# Side-chain swaps in a minibinder against a helix-turn-helix DNA binding domain protein

The target was a helix-turn-helix DNA binding domain protein.

Target sequence: MTAPTLRTPWRMILDEPTTAPDFRHARDIPDAVFCAAVAAATMSHGVALRGMVNRVLGGLAVDDPAPSDEVPGVPYKVVLAKFRRCAGRGLVTGCDCGCRGDWELTRKGRGVVAVAAVEAAIAWFEALPWL

Starting binder sequence: MKKIKFSEKEKKEIKKDAAELYEDNLGIKSEDYDKKEFKSIVKAVLKELDKSGNLVDVAKKFKKKVSDPEDQEIVYFLLIVLEKRLKKR

In silico complex, binder last:
């Protein structure tokens, strides 16, 4: 078995939670979690659909996804508010009009994901006493 | 914890593997990244690892030292390559 133990940055953030979300306010979604969800939902041509970000935040599988505004524990208006806050911080871009979104991480947003991934990697290494 | 040390040959391979992995992550943008910055960060991390011999300490130091979040991405992919090599030993 030679598979790497560290994963792509957004997987390190999203693959850990087992608790169903209950997002009531934009602040309930950490910036790193939101940016990681945008990364996970990003299609091959470089944009993420709002409904796909909703599904990712809800812990739904991304391997057979359909966009949705009706994800349990993930009110779409809360996600849109989080998008607006992150956009104001320069982490994401895209449409905030309530449409499909066509959201993208900026370089800064990718960096937020990377910082969180390094934090996760440190925790991982601390669990490996031979390193 | 045993002190980690890589030969100059291993360091060359680590640098190559890290660049390939980072470029794969960038996809179609692989020509747009600052290769000078990438090489500088990789060199600094490997130099610090030679000094301390402890991957945890190095990861913690560069999490603090690298103020540009984009450069943290470089650190992260280098940590992947480093972990992979240490597991083979």
């Amino acid at each position: 078995m030679t598979a790497p133990t560290l994963r792509t940055p957004w997987r390190m953030i999203l693959d850990e939670p087992t608790t169903a979300p209950d997002f009531r306010h934009a602040r309930d979604i950490p910036d790193a979690v939101f940016c990681a969800a945008v990364a996970a939902a990003t299609m091959s041509h470089g944009v993420a659909l709002r409904g796909m970000v909703n599904r990712v935040l809800g812990g739904l599988a991304v391997d057979d996804p359909a966009p949705s505004d009706e994800v349990p524990g993930v009110p779409y208006k809360v996600v849109l508010a989080k998008f607006r806050r992150c956009a104001g911080r320069g982490l994401v871009t895209g449409c905030d009009c309530g449409c499909r979104g066509d959201w993208e991480l900026t370089r800064k947003g990718r960096g937020v994901v990377a910082v969180a991934a390094v934090e996760a990697a440190i925790a991982w290494f601390e669990a490996l006493p031979w390193l | 914890m045993k002190k980690i040390k890589f030969s100059e040959k291993e360091k060359k391979e680590i640098k190559k593997d890290a660049a390939e992995l980072y470029e794969d992550n960038l996809g179609i943008k692989s020509e747009d990244y600052d290769k000078k910055e990438f090489k500088s960060i990789v060199k600094a991390v490997l130099k610090e690892l030679d000094k301390s011999g402890n991957l945890v300490d190095v990861a913690k130091k560069f999490k603090k030292k690298v103020s540009d979040p984009e450069d943290q991405e470089i650190v992260y992919f280098l940590l992947i390559v480093l972990e992979k090599r240490l597991k083979k030993r």

All structures and outcomes here were predicted by a computer model, and none was tested in the laboratory.

## Mutant 1: K63F

Swapping K63 in the binder's third helix for phenylalanine made predicted affinity far lower. The lysine had lain against target V118, E119 and I122 and formed a salt bridge with E119. With phenylalanine, the binder could not be placed reliably, so there were no new contacts to read. A rigid ring may have fitted poorly where a flexible, charged chain had been. The starting design was kept.

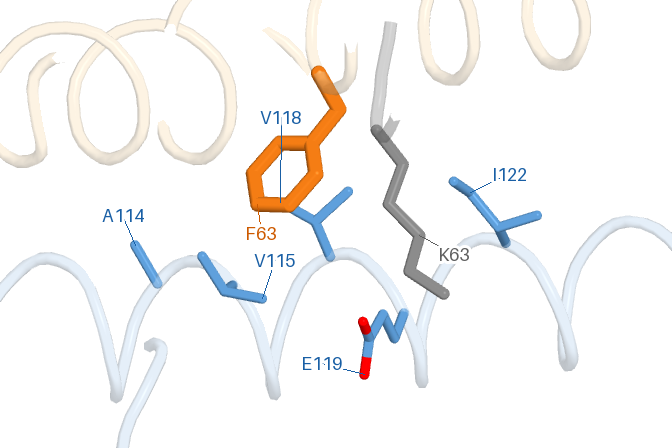
K63F is shown with the old side chain in gray, the new one in orange, and target residues including V118, E119 and I122 in blue. Dashes in these pictures mark polar contacts in a single prediction; the discussion ignores those that don't recur across predictions.

## Mutant 2: I80M

I80M, in the binder's fourth helix, was predicted to strengthen binding. Isoleucine had touched L6 in a target loop, whereas methionine reached W124 and F125 on a target helix. Nearby, binder E83 lost its hydrogen bond to target W124 and gained contact with L128. The longer, unbranched methionine probably settled against the aromatic rings more easily. This mutant became the best design so far.

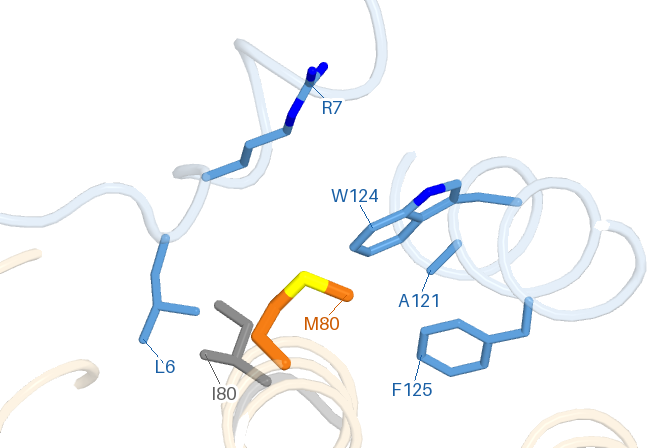
I80M is shown with target L6, A121, W124 and F125.

## Mutant 3: M1L+E73Q+M80K

With M1L+E73Q+M80K, predicted binding was sharply reduced. At the binder's N-terminus, leucine rested on target L131, which methionine had only grazed. In helix 4, Q73 touched target A114 but lacked the glutamate's salt bridge to R110, and K80 left target W124 and F125 for L6. Binder L55 also lost contact with target L131. Either breaking the charge pair or putting a charge on a hydrophobic patch could have been costly, and the swaps were not separated. None was kept.

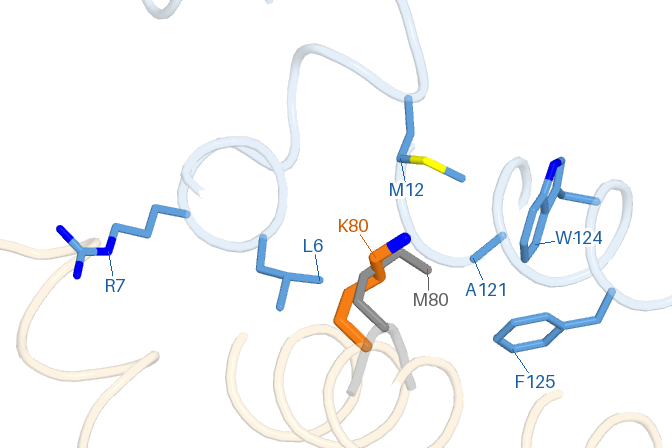
M80K is shown with target L6, M12, W124 and F125.

## Mutant 4: N25H+L79K+L86M

N25H+L79K+L86M was far inferior to the best design so far by the score. Beforehand, N25 in binder helix 1 had skimmed target T8 and P9, while L79 and L86 in helix 4 had met target F125 and L131, respectively. The mutant gave no trustworthy arrangement of the complex and was dropped. Burying a lysine against target F125 was a plausible cause, though the other swaps could have contributed.

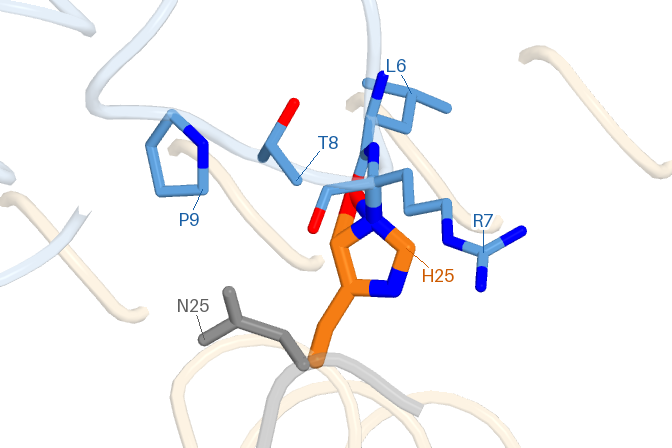
N25H is shown beside target L6, R7, T8 and P9.

## Mutant 5: L86A

L86A left predicted binding essentially unchanged. The leucine, near the end of binder helix 4, had leaned on target L131, and the alanine only brushed W130. Trimming a large hydrophobic side chain at so little cost suggested that this contact with the target's tail contributed little. Leucine stayed.

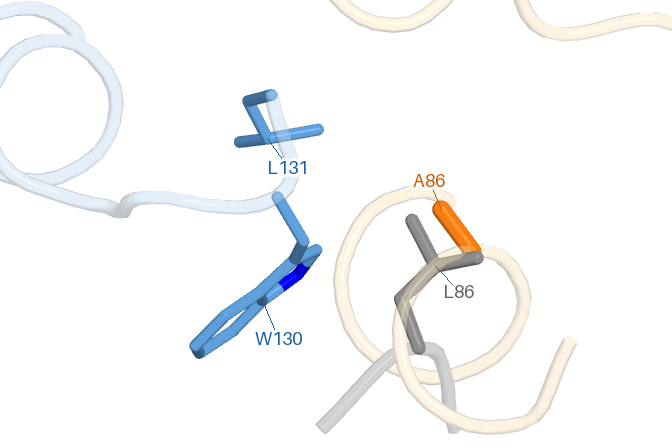
L86A is shown with target W130 and L131.

## Mutant 6: I28L+K63G+Y76F

Predicted affinity stayed about level with I28L+K63G+Y76F. Binder loop position 28 had no lasting target contact in either form. G63 gave up the salt bridge to target E119 and only grazed V115 and V118, while binder A59 gained contact with target F125. In helix 4, F76 lost the tyrosine's hydrogen bond to the backbone of target R7 but still nestled among R7, T8, P9, M12, A117 and V118.

Unless the swaps offset one another, neither polar interaction was essential. That pointed to the ring's bulk as the likelier problem in K63F. The best design so far did not change.

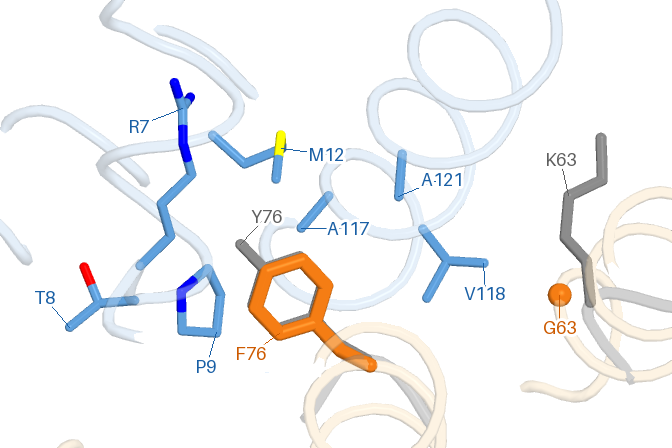
Y76F and K63G are shown with target R7, P9, M12, A117 and V118.

## Mutant 7: K84E

The charge reversal K84E was predicted neither to boost nor to diminish binding appreciably. This residue in binder helix 4 traded contact with target L6 for a salt bridge to R7. Water competes for exposed charges, so the new pair may have been worth no more than the packing it replaced. The swap was not carried forward.

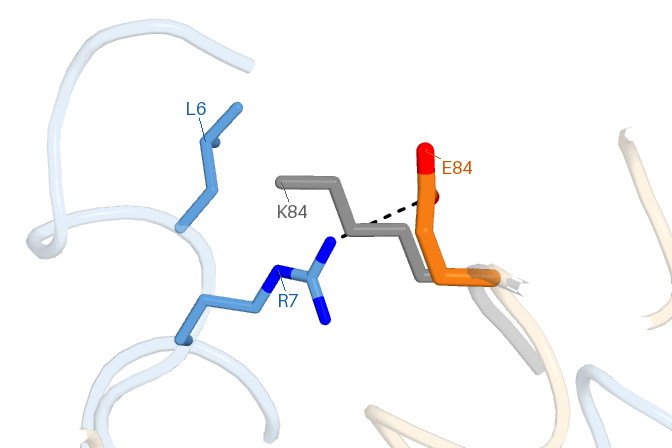
K84E is shown with target L6 and R7.

## Mutant 8: A59K

A59K was predicted to weaken binding severely. The alanine in binder helix 3 had sat directly against target I122, and with lysine there the model found no dependable docking. An interface alanine often marks a place where two helices approach closely, and there was probably no room for a long, charged chain. Alanine was retained.

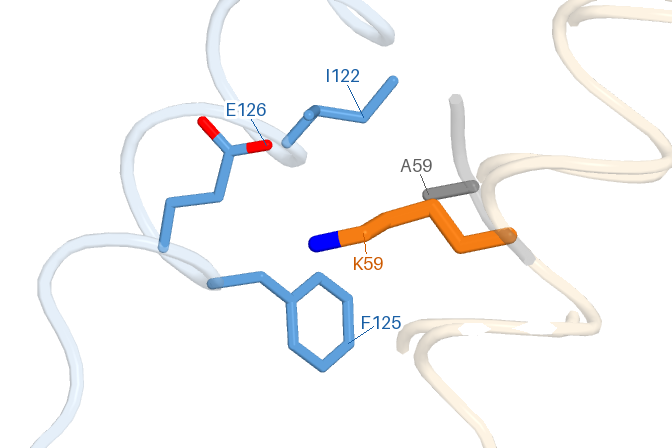
A59K is shown with target I122, F125 and E126.

## Mutant 9: I28M

I28M made no real difference to predicted affinity. Neither side chain at this binder loop position held a consistent contact with the target, just as leucine had not in mutant 6. The position seemed to lie outside the working interface, and isoleucine stayed.

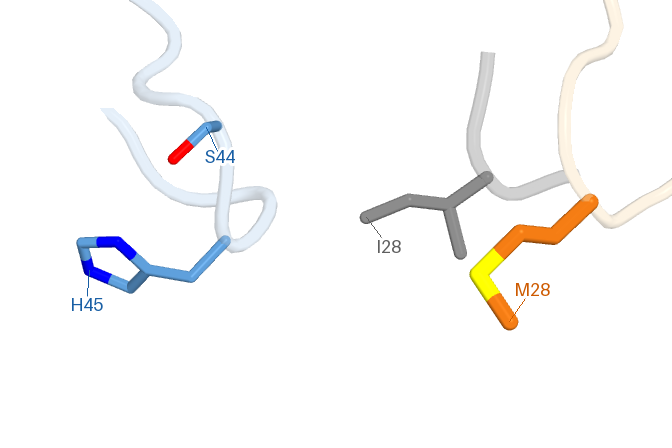
I28M is shown with target S44 and H45.

## Mutant 10: P69K

By the score, P69K was on a par with the best design so far. Proline at the start of binder helix 4 had touched target G111, and lysine kept that contact while extending to V115. The added reach brought no evident gain, perhaps because a mobile chain at the rim buries little surface. The swap was set aside.

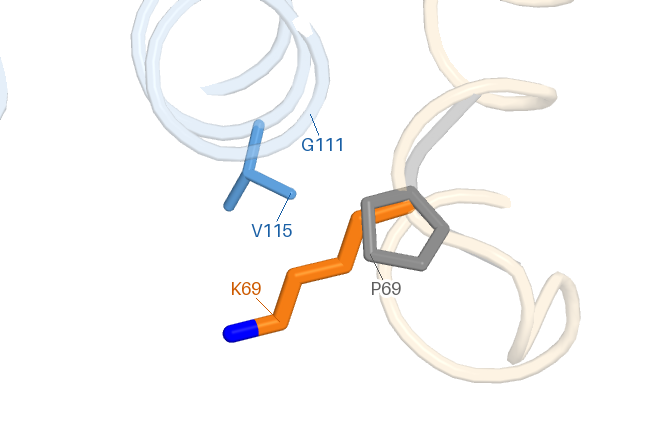
P69K is shown with target G111 and V115.

## Mutant 11: K87I

Predicted binding was about the same after K87I. Both side chains, at the far end of binder helix 4, lay against target W130. Elsewhere, binder E73 gained packing against target R110, and binder E83 regained its hydrogen bond to target W124. However, binder M80 and E83 stopped packing against that tryptophan, and binder L55 lost target L131. These shifts may have cancelled out, and lysine was kept.

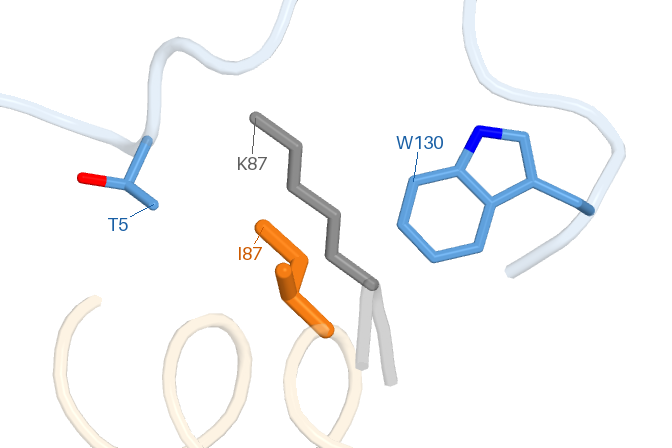
K87I is shown with target T5 and W130.

## Mutant 12: Y76T

Y76T gave a much lower predicted affinity. The binder's tyrosine had spanned target R7, T8, P9 and M12 on one side and A117 and V118 on the other. Threonine reached only the latter pair and made no hydrogen bond to R7. Binder L26 picked up target T8 and P9, and binder M80 picked up target M12, but binder K63 lost target I122, and binder M80 and E83 lost target W124. Since phenylalanine had been tolerated in mutant 6, the missing ring was the likely cause. The swap was rejected.

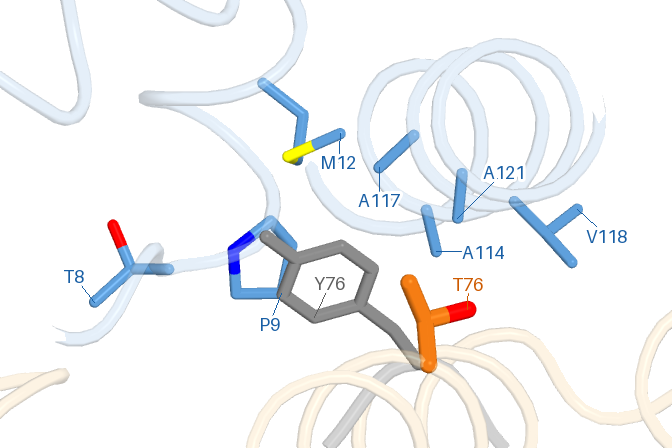
Y76T is shown with target T8, P9, M12, A117 and V118.

## Mutant 13: Y76K

Y76K was predicted to diminish binding greatly. Where tyrosine had linked two stretches of the target, lysine yielded no convincing complex. Lysine is long, but it is charged and lacks a broad, flat face, so the result fitted the idea that this site needed an aromatic ring. Tyrosine remained.

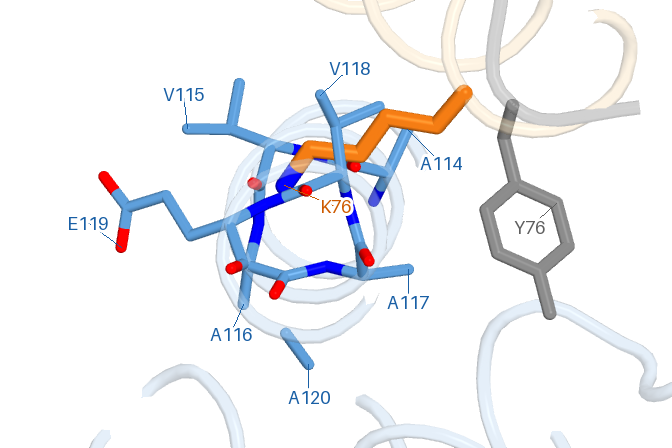
Y76K is laid onto the earlier design's pose, with target A114, A117, V118 and E119.

## Mutant 14: L26Y

With L26Y, predicted affinity hardly moved. Leucine in binder helix 1 had only just reached target R110, whereas tyrosine lay against it, and neighboring binder N25 gained contact with target T8. Aromatic rings can pair well with arginine, but the added contacts did not explain the flat outcome. The swap was not adopted.

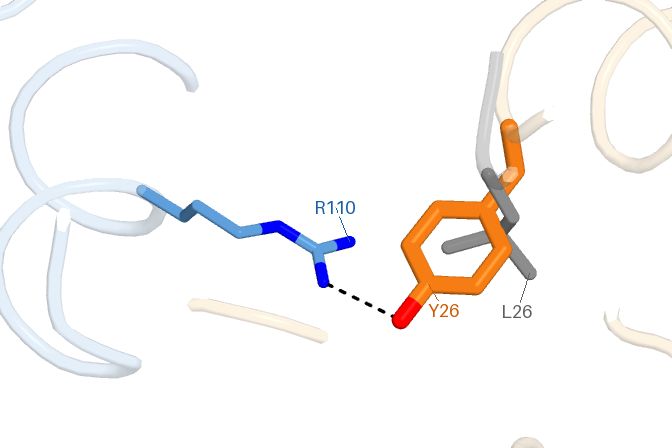
L26Y is shown with target R110.

## Mutant 15: L21F+D32N+Q72H

L21F+D32N+Q72H improved predicted binding. Position 21 in binder helix 1 touched target L6 before and after, and position 72 in helix 4 kept target A114 and V115. Loop position 32 lost a negative charge but had no stable target contact either way. The two rings may have covered their partners more fully, but the unchanged contacts did not explain the gain, and no single swap could be credited. All three joined I80M in the new best design so far.

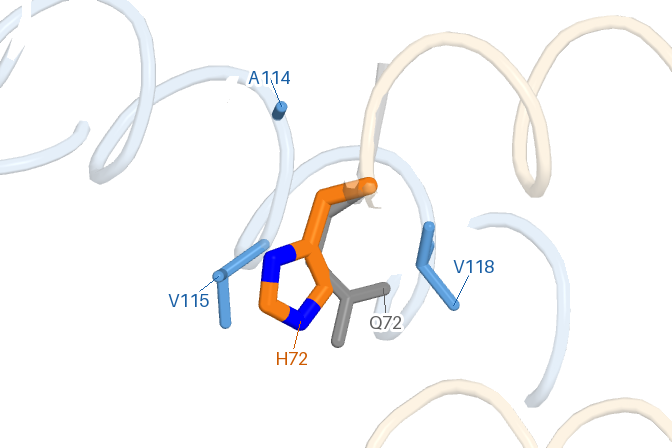
Q72H is shown with target A114, V115 and V118.

## Mutant 16: E83Q

E83Q roughly tied with the new best design so far by the score. Glutamate in binder helix 4 had contacted target W124, F125, L128 and W130, and glutamine kept all but W130. Contact with target L6 passed from binder K84 to M80. The negative charge at position 83 therefore appeared dispensable, although glutamate was kept.

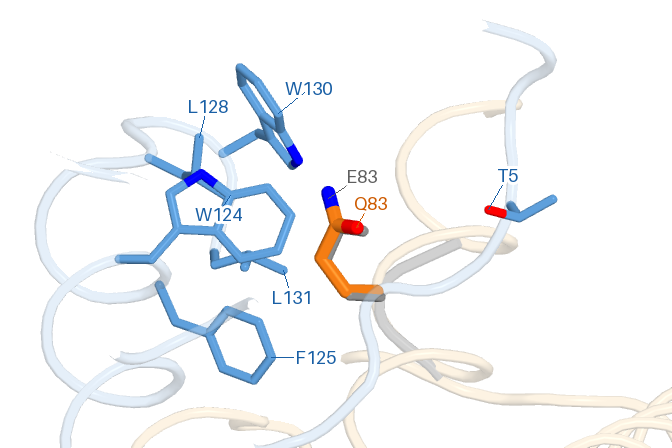
E83Q is shown with target W124, F125, L128 and W130.

## Mutant 17: E73Y+F77I+E83V

Predicted affinity was lower for E73Y+F77I+E83V, all in binder helix 4. Y73 replaced the salt bridge to target R110 with a hydrogen bond to its backbone and packing against P9, R110 and A114. I77 lost the phenylalanine's contact with target P9, and V83 no longer reached target L128.

Elsewhere, binder L26 gained target P9 and W10, binder E70 gained packing against target R110, and binder P69 lost target R107. A close approach of like charges between binder K29 and target R110 also disappeared. The lost salt bridge and packing may have outweighed the gains, but no one swap could be blamed. The mutant was discarded.

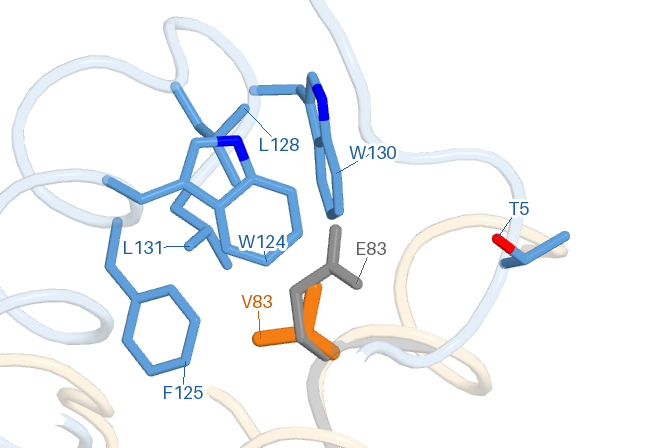
E83V is shown with target W124, F125, L128 and W130.

## The resulting design

The best design overall was mutant 15, which differed from the start by L21F+D32N+Q72H+I80M. Its predicted affinity was far higher than that of the starting design, and its interface was modelled with confidence.

Final binder sequence: MKKIKFSEKEKKEIKKDAAEFYEDNLGIKSENYDKKEFKSIVKAVLKELDKSGNLVDVAKKFKKKVSDPEDHEIVYFLLMVLEKRLKKR

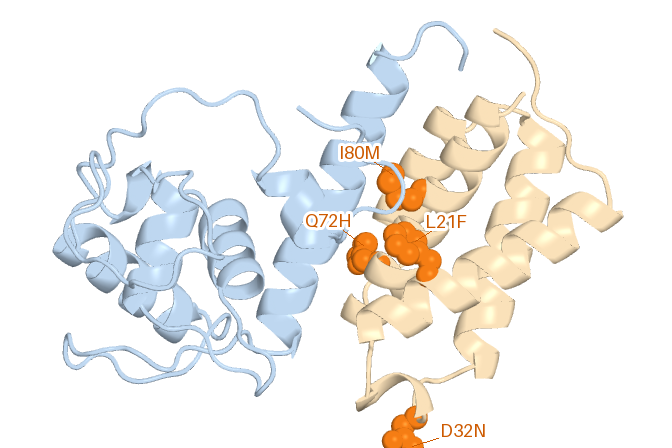
The whole final complex is shown with the target in pale blue, the binder in pale orange, and the side chains changed by L21F+D32N+Q72H+I80M as orange spheres.

## What this target wants from a binder

The predictions favored a binder whose third and fourth helices covered the target's helical face from A114 to F125 and the adjoining stretch from L6 to M12. The clearest preference was for an aromatic ring at binder position 76, bridging the two. They also favored a small alanine at 59 against target I122 and a flexible, hydrophobic methionine at 80 against target F125. Leucine at 79 and the set of F21, N32 and H72 were supported only by combined swaps.

Around this core, binder K60 and K63 paired with target E126 and E119, and binder D68, E70 and E73 paired with target R107 or R110. The bridge from K63 appeared optional. E73 seemed worth keeping, since both mutants lacking it had lower predicted affinity, though each carried other swaps.

The predictions argued against lysine at binder positions 59 and 76, and probably at 79 and 80, as well as threonine at 76 and a bulky ring at 63. The swaps tried at 26, 28, 69, 84, 86 and 87 changed little even when they added contacts, so the predictions favored a close fit in the hydrophobic core over extra contacts at its rim.